# Nanobody Recognition of a FimD/PapC C-Terminal Domain

The target was a FimD/PapC C-terminal domain-containing protein from Providencia.

Target sequence, possibly a single domain of the protein: MVLVHFPVKRGKRSFFTIRLADGKLAPFGALASLVTEKGELTSNDINVGIINDMGQVYLSGLEPSGTIKLKWGAKQSQQCEFQYQLLETDLNQGFYHVPVICQRKEAL

Starting nanobody, numbered sequentially along the chain: QVQLQESGGGLVQAGGSLRLSCAASGSLSRNYGMGWYRQAPGKQREFVAISTKRIIQYAGSVKGRFTISRDNAKNTVYLQMNSLEPEDTAVYYCNVDDGAATYWGQGTQVTVSA

This is the structural model for those sequences.
């Protein structure tokens, strides 16, 4: 049995309030994951979260900027992503429920 | 209640520019976003741009041509629209999103002629 340490320097933390391009809240139960620089989804538990019934998710282990992908099905219409940037001054004051718009990747 | 007042719409030739403004009044939460959506006749409303204290986002169809900015002292958001094309013709709506609720303006018409 290995003791689990609480990591305090594994990356930044943020709450996101996520809407889709039509303005509706992100679907309840959608999976939110950090995307690596190579475009691969991370498998780390701290980089994954579940969208609640208010379109919100808490993610940790974040770089100061990056890309988050949402998925709630296998179809492209059931996936989207958004880019984020976390400012140092804002992060020092705890969690932010800042609205973001999640867009389908091919809508680049 | 939050009230939104848009201005700056109009008629412009393709390749031209317009600047939209939207002033918000009323009680705003600390963590709100201000932005723009648009709706062309017979189409669904679509996202254009949003500005928060932490991020700025654009729809892919306007990225590089439109610039959103805000003046927090005036609770006002601006949309600078350059290199306009006929496909940008729509009613543009100001939007405030405080995470729990959204507020919409009346809309301002933008018409881009060929």
């Amino acid at each position: 049995m290995v003791l689990v340490h609480f990591p305090v320097k594994r990356g930044k933390r943020s709450f996101f309030t996520i809407r889709l391009a039509d303005g509706k809240l992100a679907p309840f139960g959608a999976l939110a994951s950090l995307v690596t620089e190579k475009g691969e989804l991370t498998s780390n538990d701290i980089n994954v979260g579940i969208i609640n019934d208010m379109g919100q998710v808490y993610l940790s282990g974040l770089e100061p900027s990056g890309t988050i992908k949402l998925k709630w099905g296998a179809k492209q219409s059931q996936q989207c992503e958004f880019q984020y940037q976390l400012l140092e001054t804002d992060l020092n004051q705890g969690f932010y429920h800042v609205p973001v718009i999640c867009q389908r990747k091919e809508a680049l | 209640q939050v009230q939104l007042q848009e201005s700056g719409g109009g008629l412009v030739q393709a390749g031209g520019s317009l600047r939209l403004s939207c002033a918000a009044s009323g009680s705003l939460s600390r963590n709100y976003g201000m932005g723009w959506y648009r709706q062309a006749p017979g189409k669904q409303r679509e996202f254009v741009a949003i500005s928060t204290k932490r991020i700025i986002q654009y729809a892919g169809s306007v990225k590089g041509r439109f610039t959103i900015s805000r003046d927090n002292a005036k609770n006002t958001v601006y949309l600078q629209m350059n290199s306009l094309e006929p496909e940008d013709t729509a009613v543009y709506y100001c939007n405030v999103d405080d995470g729990a609720a959204t507020y919409w303006g009346q809309g301002t018409q933008v018409t881009v002629s060929a």

All structures and binding effects described here were computed, not measured.

## I55F

The binder's Ile55, in CDR2, lay against the target's strand residues Tyr84, Gln85 and Val100. When it was replaced by phenylalanine, the modelled interface improved, and the variant became the baseline. Phe55 rested on the target's Val98 and Val100, its broad ring probably covering these hydrophobic side chains better than isoleucine could.

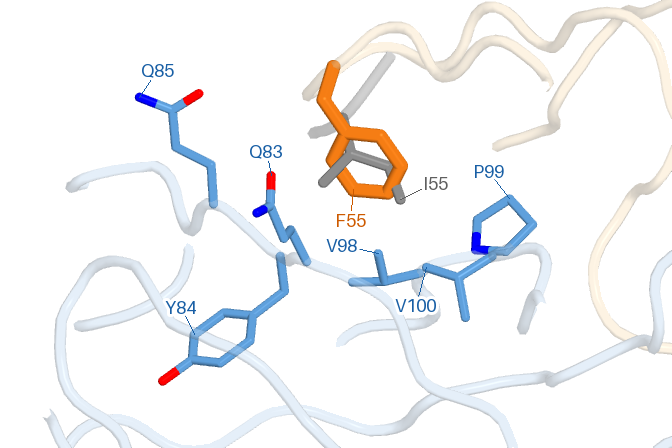
I55F near the target's Tyr84, Gln85, Val98 and Val100, with the old side chain gray, the new one orange and target residues blue. Here and below, any dashes link polar atoms that lie close in one sampled model; the text counts only contacts that most of the models share.

## A100P

In the binder's CDR3, Ala100 had no lasting contact with the target. Proline here improved the modelled interface and was carried forward. Pro100 touched the target's Met54, and both it and the binder's Gly99 formed backbone hydrogen bonds to the target's Arg19, although the binder's Arg54 lost contact with the target's Tyr96. Because proline restricts backbone rotation, it may have held the loop in a shape suited to Arg19.

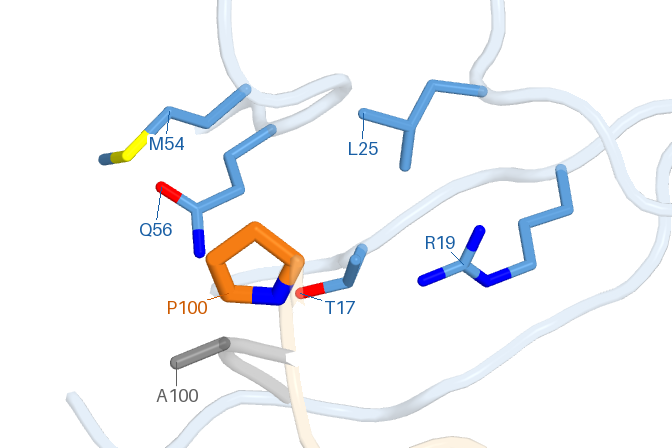
A100P with the target's Arg19, Leu25 and Met54.

## R54Y and D97V

Two charged binder residues were replaced together. Arg54, in CDR2, touched the target's Val98 and formed a salt bridge with its Asp90. Asp97, in CDR3, touched the target's Pro99 and formed a salt bridge with its Arg19.

The modelled interface improved, and both replacements joined the baseline. Tyr54 hydrogen-bonded to Asp90 and lay against the target's Leu87, Tyr96 and Val98. Val97 stayed against Arg19 and Pro99, while the binder's Thr102 went from simply touching Arg19 to hydrogen-bonding with it. Added nonpolar contact may have outweighed the two lost salt bridges, which are costly to strip of water, but neither replacement could be credited separately.

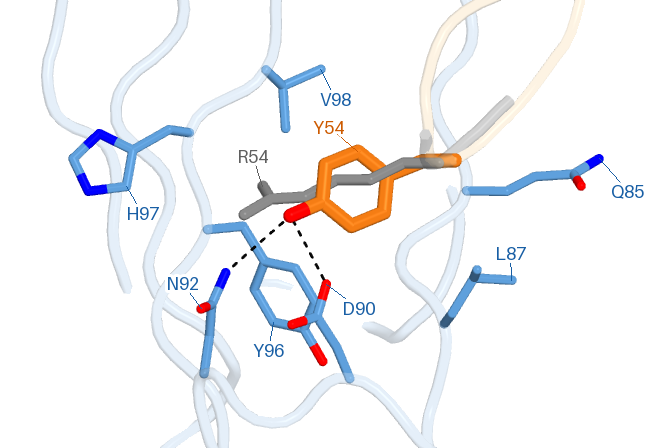
R54Y among the target's Leu87, Asp90, Tyr96 and Val98.

## A101F

The binder's Ala101, in CDR3, made a backbone hydrogen bond to the target's Arg19. Phenylalanine left the modelled interface essentially unchanged and was not adopted. The bond persisted and the ring found no partner, suggesting that this position contributed through its main chain.

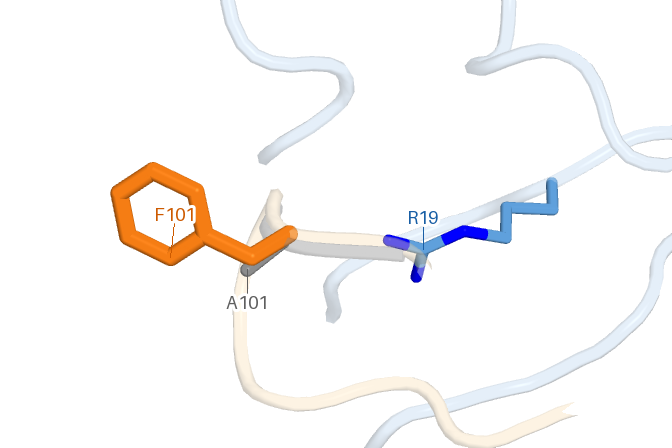
A101F beside the target's Arg19.

## F55R

In the baseline at this stage, the binder's Phe55 covered the target's Tyr84, Gln85, Val98 and Val100. With arginine in its place, the modelled interface deteriorated sharply, so phenylalanine stayed. The variant could not be placed reliably on the target, plausibly because a charged group was a poor match for this largely nonpolar patch.

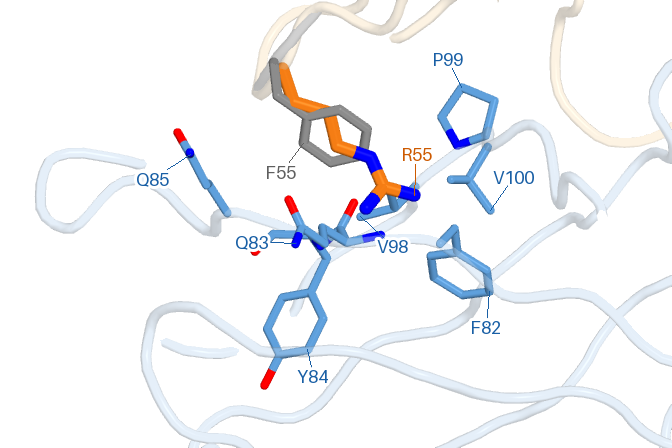
F55R laid onto the baseline's pose, near the target's Tyr84, Gln85, Val98 and Val100.

## Y32M

Tyr32, in the binder's CDR1, only grazed the target's Pro99. Its replacement by methionine made no appreciable difference to the modelled interface, and the baseline stood. Met32 had no persistent target contact, and the binder's Asn31 lost its contact with the target's His97. Both interactions appeared to be peripheral.

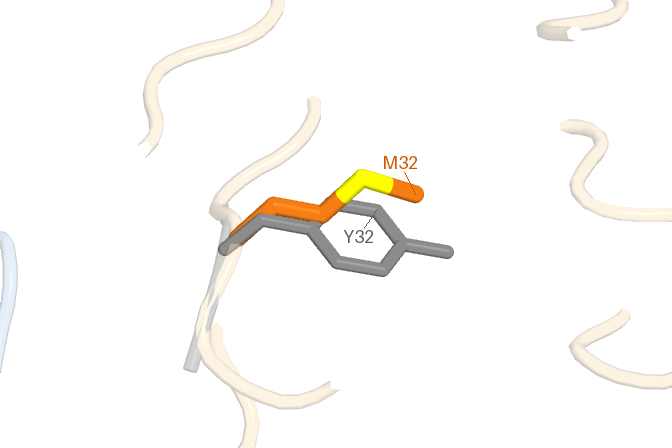
Y32M, with no target residue close enough to be drawn.

## Y58W

The binder's Tyr58, in CDR2, used its backbone to hydrogen-bond with the target's Gln103. Tryptophan caused a severe deterioration of the modelled interface and was rejected. No dependable binding arrangement emerged. The contacts did not explain this, though the bulky indole might have disturbed the nanobody's own local structure.

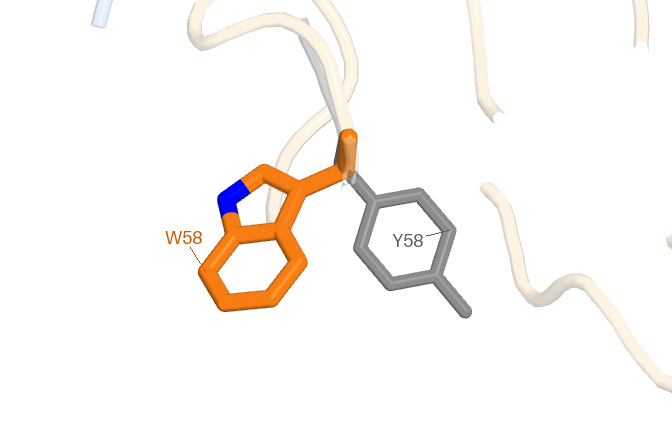
Y58W laid onto the baseline's pose, with no target residue close enough to be drawn.

## T102D

Thr102, in the binder's CDR3, was hydrogen-bonded to the target's Arg19. The modelled interface held about level with aspartate, and threonine was retained. Asp102 merely brushed the target's Arg19 and Gly23. Opposite charges did not produce a salt bridge, and the lost hydrogen bond had apparently been worth little.

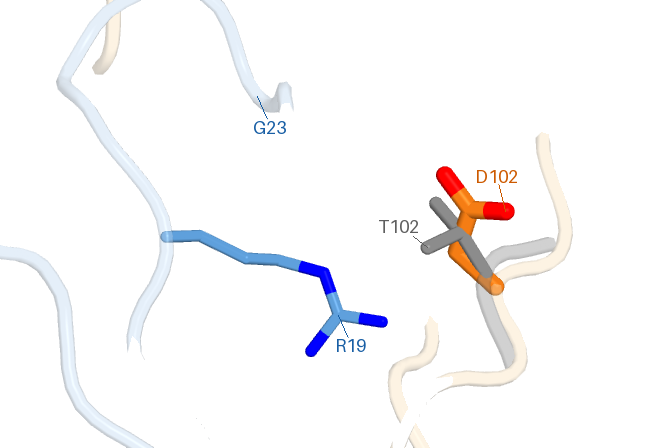
T102D with the target's Arg19 and Gly23.

## N31D and F55P

This variant altered the binder's Asn31, which touched the target's His97 from CDR1, along with Phe55 on the patch around the target's Val98 and Val100. The modelled interface deteriorated, and neither replacement was kept. Asp31 made only glancing contact with the target's Tyr96, His97 and Pro99, and Pro55 retained Gln85 alone of the ring's four partners. Lost hydrophobic coverage was a likely cause, although the two effects were not separated.

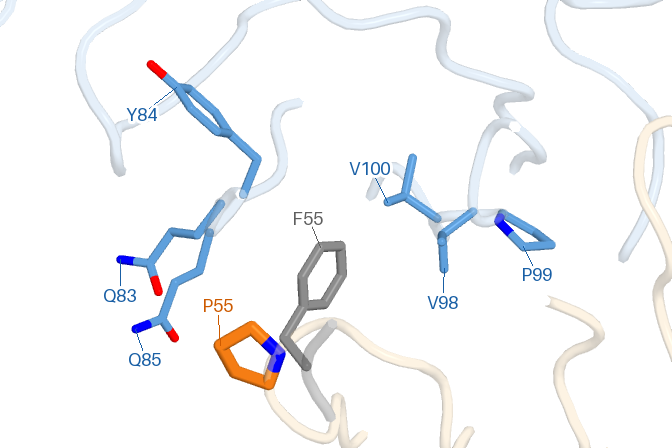
F55P near the target's Tyr84, Gln85, Val98 and Val100.

## Y58Q

Glutamine was next placed at the binder's Tyr58, whose link to the target's Gln103 ran through the backbone. The modelled interface neither improved nor deteriorated, leaving the baseline as it was. Gln58 made the same hydrogen bond, which evidently needed no aromatic ring.

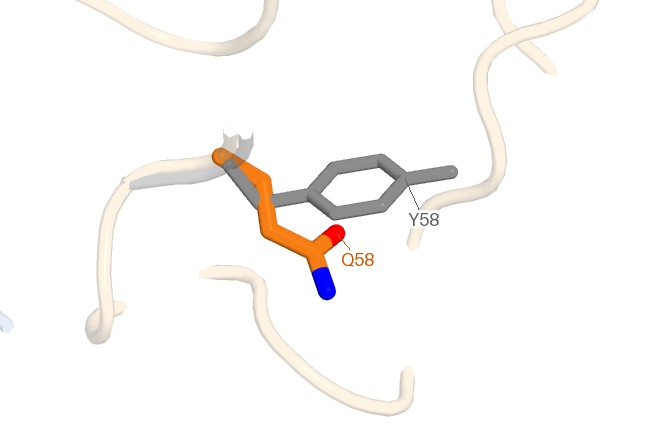
Y58Q, with no target residue close enough to be drawn.

## Y54I and P100D

The binder's Tyr54 contacted the target's Leu87, Tyr96 and Val98 and hydrogen-bonded to its Asp90, while Pro100 engaged the target's Arg19 and Met54. Replacing both made the modelled interface deteriorate, and the variant was set aside.

Ile54 touched only the target's Leu86 and Tyr96 and had no hydroxyl to offer Asp90. Asp100 kept the backbone bond to Arg19 and lay against the target's Leu25 and Met54. The loss of tyrosine's contacts, of proline's rigidity, or of both could have been responsible.

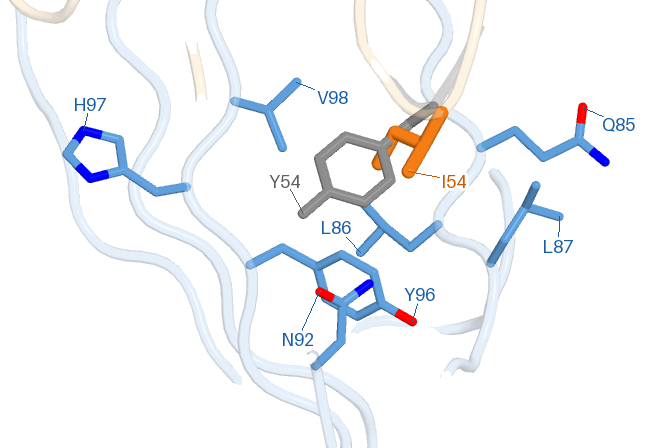
Y54I among the target's Leu86, Leu87, Tyr96 and Val98.

## T102S

Serine preserved the hydroxyl of the binder's Thr102, the hydrogen-bond partner of the target's Arg19, but removed its methyl group. The modelled interface was much the same, and the baseline did not change. Ser102 scarcely reached Arg19, further suggesting that this bond was dispensable.

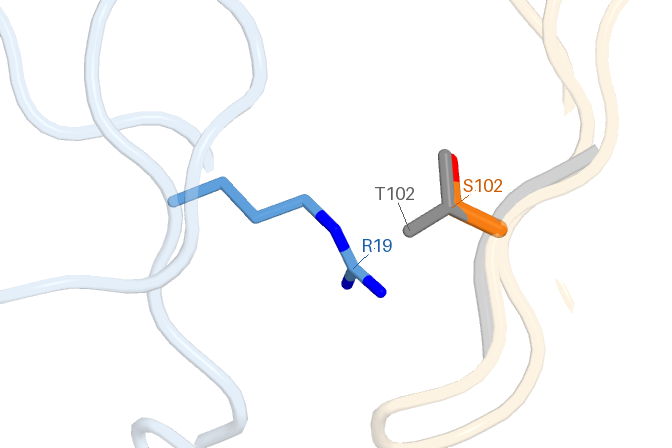
T102S beside the target's Arg19.

## Y32M and P100L

Here the binder's Tyr32, lightly touching the target's Pro99, was replaced together with Pro100, which contacted the target's Arg19 and Met54. A deterioration of the modelled interface followed, so both residues were retained.

Met32 again lacked a stable partner. Leu100 preserved proline's contacts and added the target's Leu25. Since Y32M alone had been neutral, P100L was the likelier cause. Alanine, aspartate and leucine had now all appeared in designs inferior to the proline version, consistent with loop shape mattering more than extra contact.

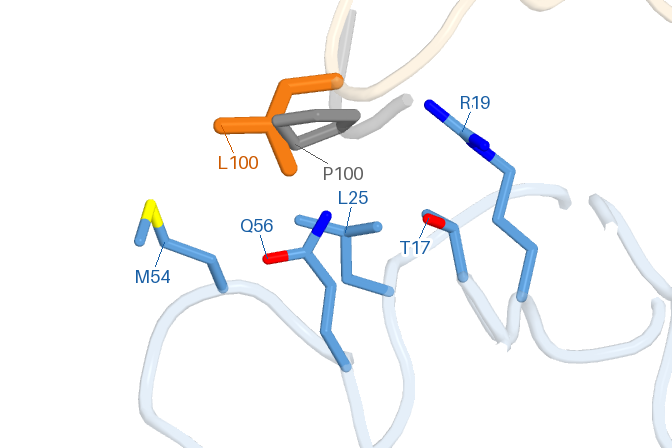
P100L with the target's Arg19, Leu25 and Met54.

## V97W

The binder's Val97 sat against the target's Arg19 and Pro99. The modelled interface deteriorated greatly with tryptophan, and valine remained in the baseline. Trp97 additionally reached the target's Val100 and Ile101, but contacts elsewhere disappeared: the binder's Asn31 left His97, its Phe55 left Tyr84, and its Gly99 no longer bonded to Arg19. The large ring probably acted as a wedge, shifting the surrounding loops.

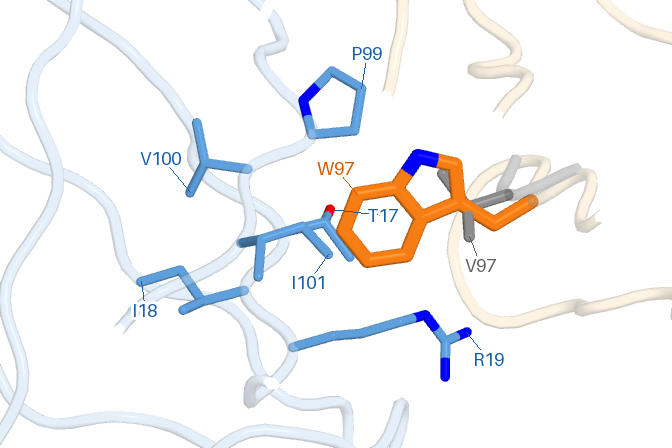
V97W near the target's Arg19, Pro99, Val100 and Ile101.

## Y58M

Another variant put methionine at the binder's Tyr58, the backbone partner of the target's Gln103. It had little effect on the modelled interface and was not carried forward. Met58 maintained that bond. A hydrogen bond from the binder's framework Arg45 to the backbone of the target's Asp22 was lost without evident cost.

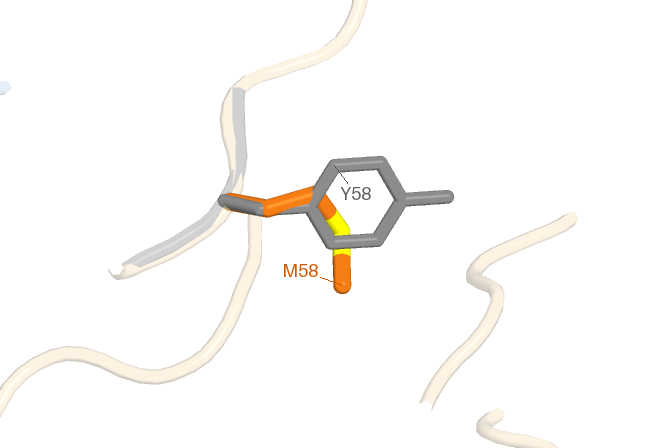
Y58M, with no target residue close enough to be drawn.

## T102K

Lysine introduced a positive charge where the binder's Thr102 hydrogen-bonded to the target's Arg19. The modelled interface deteriorated drastically, and the replacement was discarded. The prediction no longer settled on a credible complex. As serine and aspartate had been tolerated, repulsion from Arg19 or crowding by the longer side chain was a better explanation than the missing hydrogen bond.

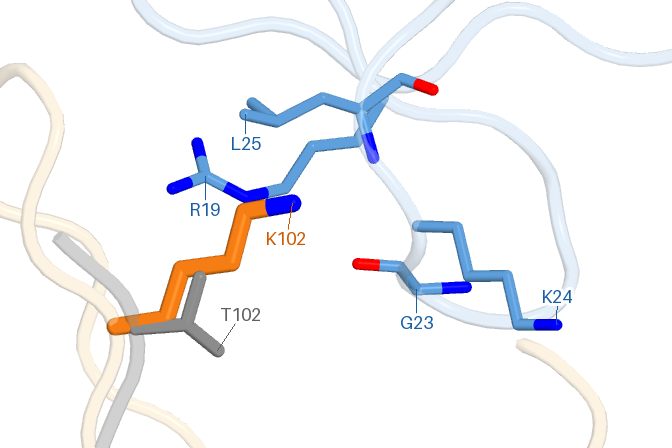
T102K laid onto the baseline's pose, near the target's Arg19, Gly23, Lys24 and Leu25.

## I50L

Ile50, in the binder's CDR2, rested on the target's Ile101. Exchanging it for leucine gave a comparable modelled interface, and the baseline was kept. Leu50 touched the target's Val100 as well as Ile101, but the two isomers seemed to serve this hydrophobic contact equally well.

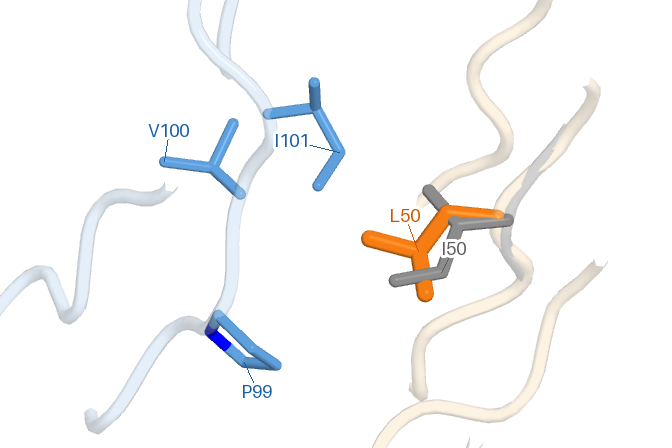
I50L with the target's Pro99, Val100 and Ile101.

## Y58L

The binder's Tyr58, bonded through its backbone to the target's Gln103, was also replaced by leucine. No real change in the modelled interface resulted, and tyrosine stayed. Leu58 preserved the bond, as glutamine and methionine had, leaving tryptophan the exception at an otherwise permissive position.

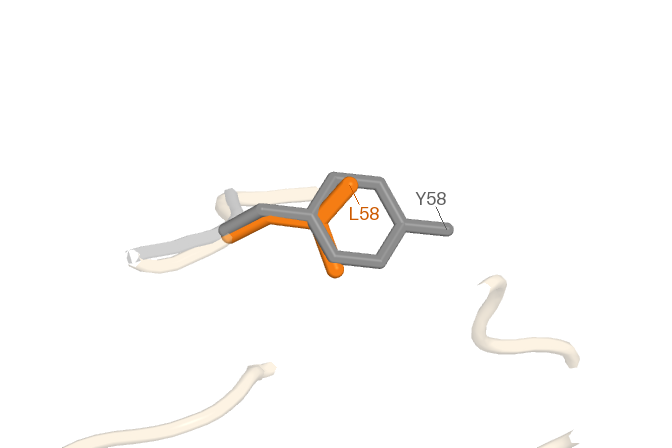
Y58L, with no target residue close enough to be drawn.

## A59Q and T102K

The binder's Ala59, in CDR2, skimmed the target's Gln103 and Ala107. It was replaced alongside Thr102, the partner of the target's Arg19. The modelled interface deteriorated steeply, and the baseline was unaffected. No trustworthy placement was found for the variant. T102K alone had done the same, so glutamine provided no rescue, and its own effect remained unknown.

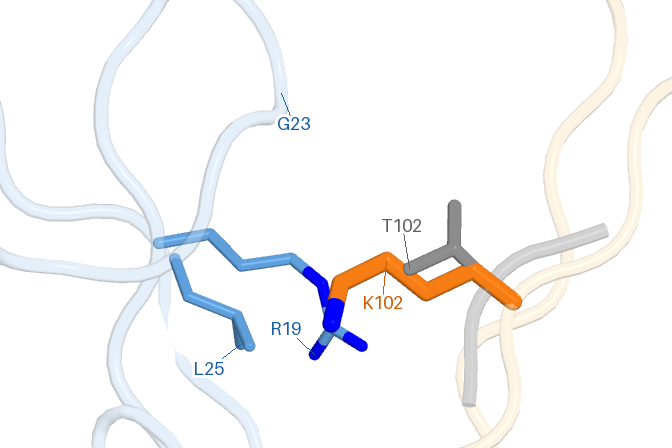
T102K laid onto the baseline's pose, near the target's Arg19, Gly23 and Leu25.

## The Resulting Design

The best design carried I55F, A100P, R54Y and D97V. Its modelled interface was greatly improved over the start and was predicted with confidence.

Final nanobody sequence: QVQLQESGGGLVQAGGSLRLSCAASGSLSRNYGMGWYRQAPGKQREFVAISTKYFIQYAGSVKGRFTISRDNAKNTVYLQMNSLEPEDTAVYYCNVVDGPATYWGQGTQVTVSA

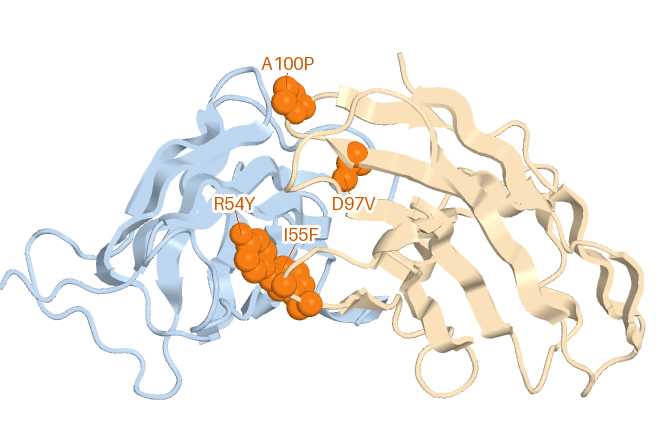
The whole final complex, with the target pale blue, the binder pale orange and the side chains that differ from the start as orange spheres.

## What the Target Asked of a Binder

In CDR2, the predictions favored aromatic side chains: phenylalanine at binder position 55 over the target's Val98 and Val100, and tyrosine at 54, which combined nonpolar contact with a hydrogen bond to the target's Asp90. In CDR3, they favored proline at 100, in a stretch of backbone that bonded to the target's Arg19, and compact valine at 97. The gain from Tyr54 and Val97 was shown only as a pair.

The binder's Tyr37, Phe47 and Gln57 also lined the interface, around the target's Ala21, Gly23 and Ile101, but were never varied. Binder positions 32, 50, 58, 101 and 102 accepted some replacements without predicted benefit.

The predictions most strongly disfavored positive charge at binder positions 55 and 102 and tryptophan at 58 and 97. Overall, they favored well-fitted nonpolar surfaces and an undisturbed CDR3 backbone over added bulk or charge.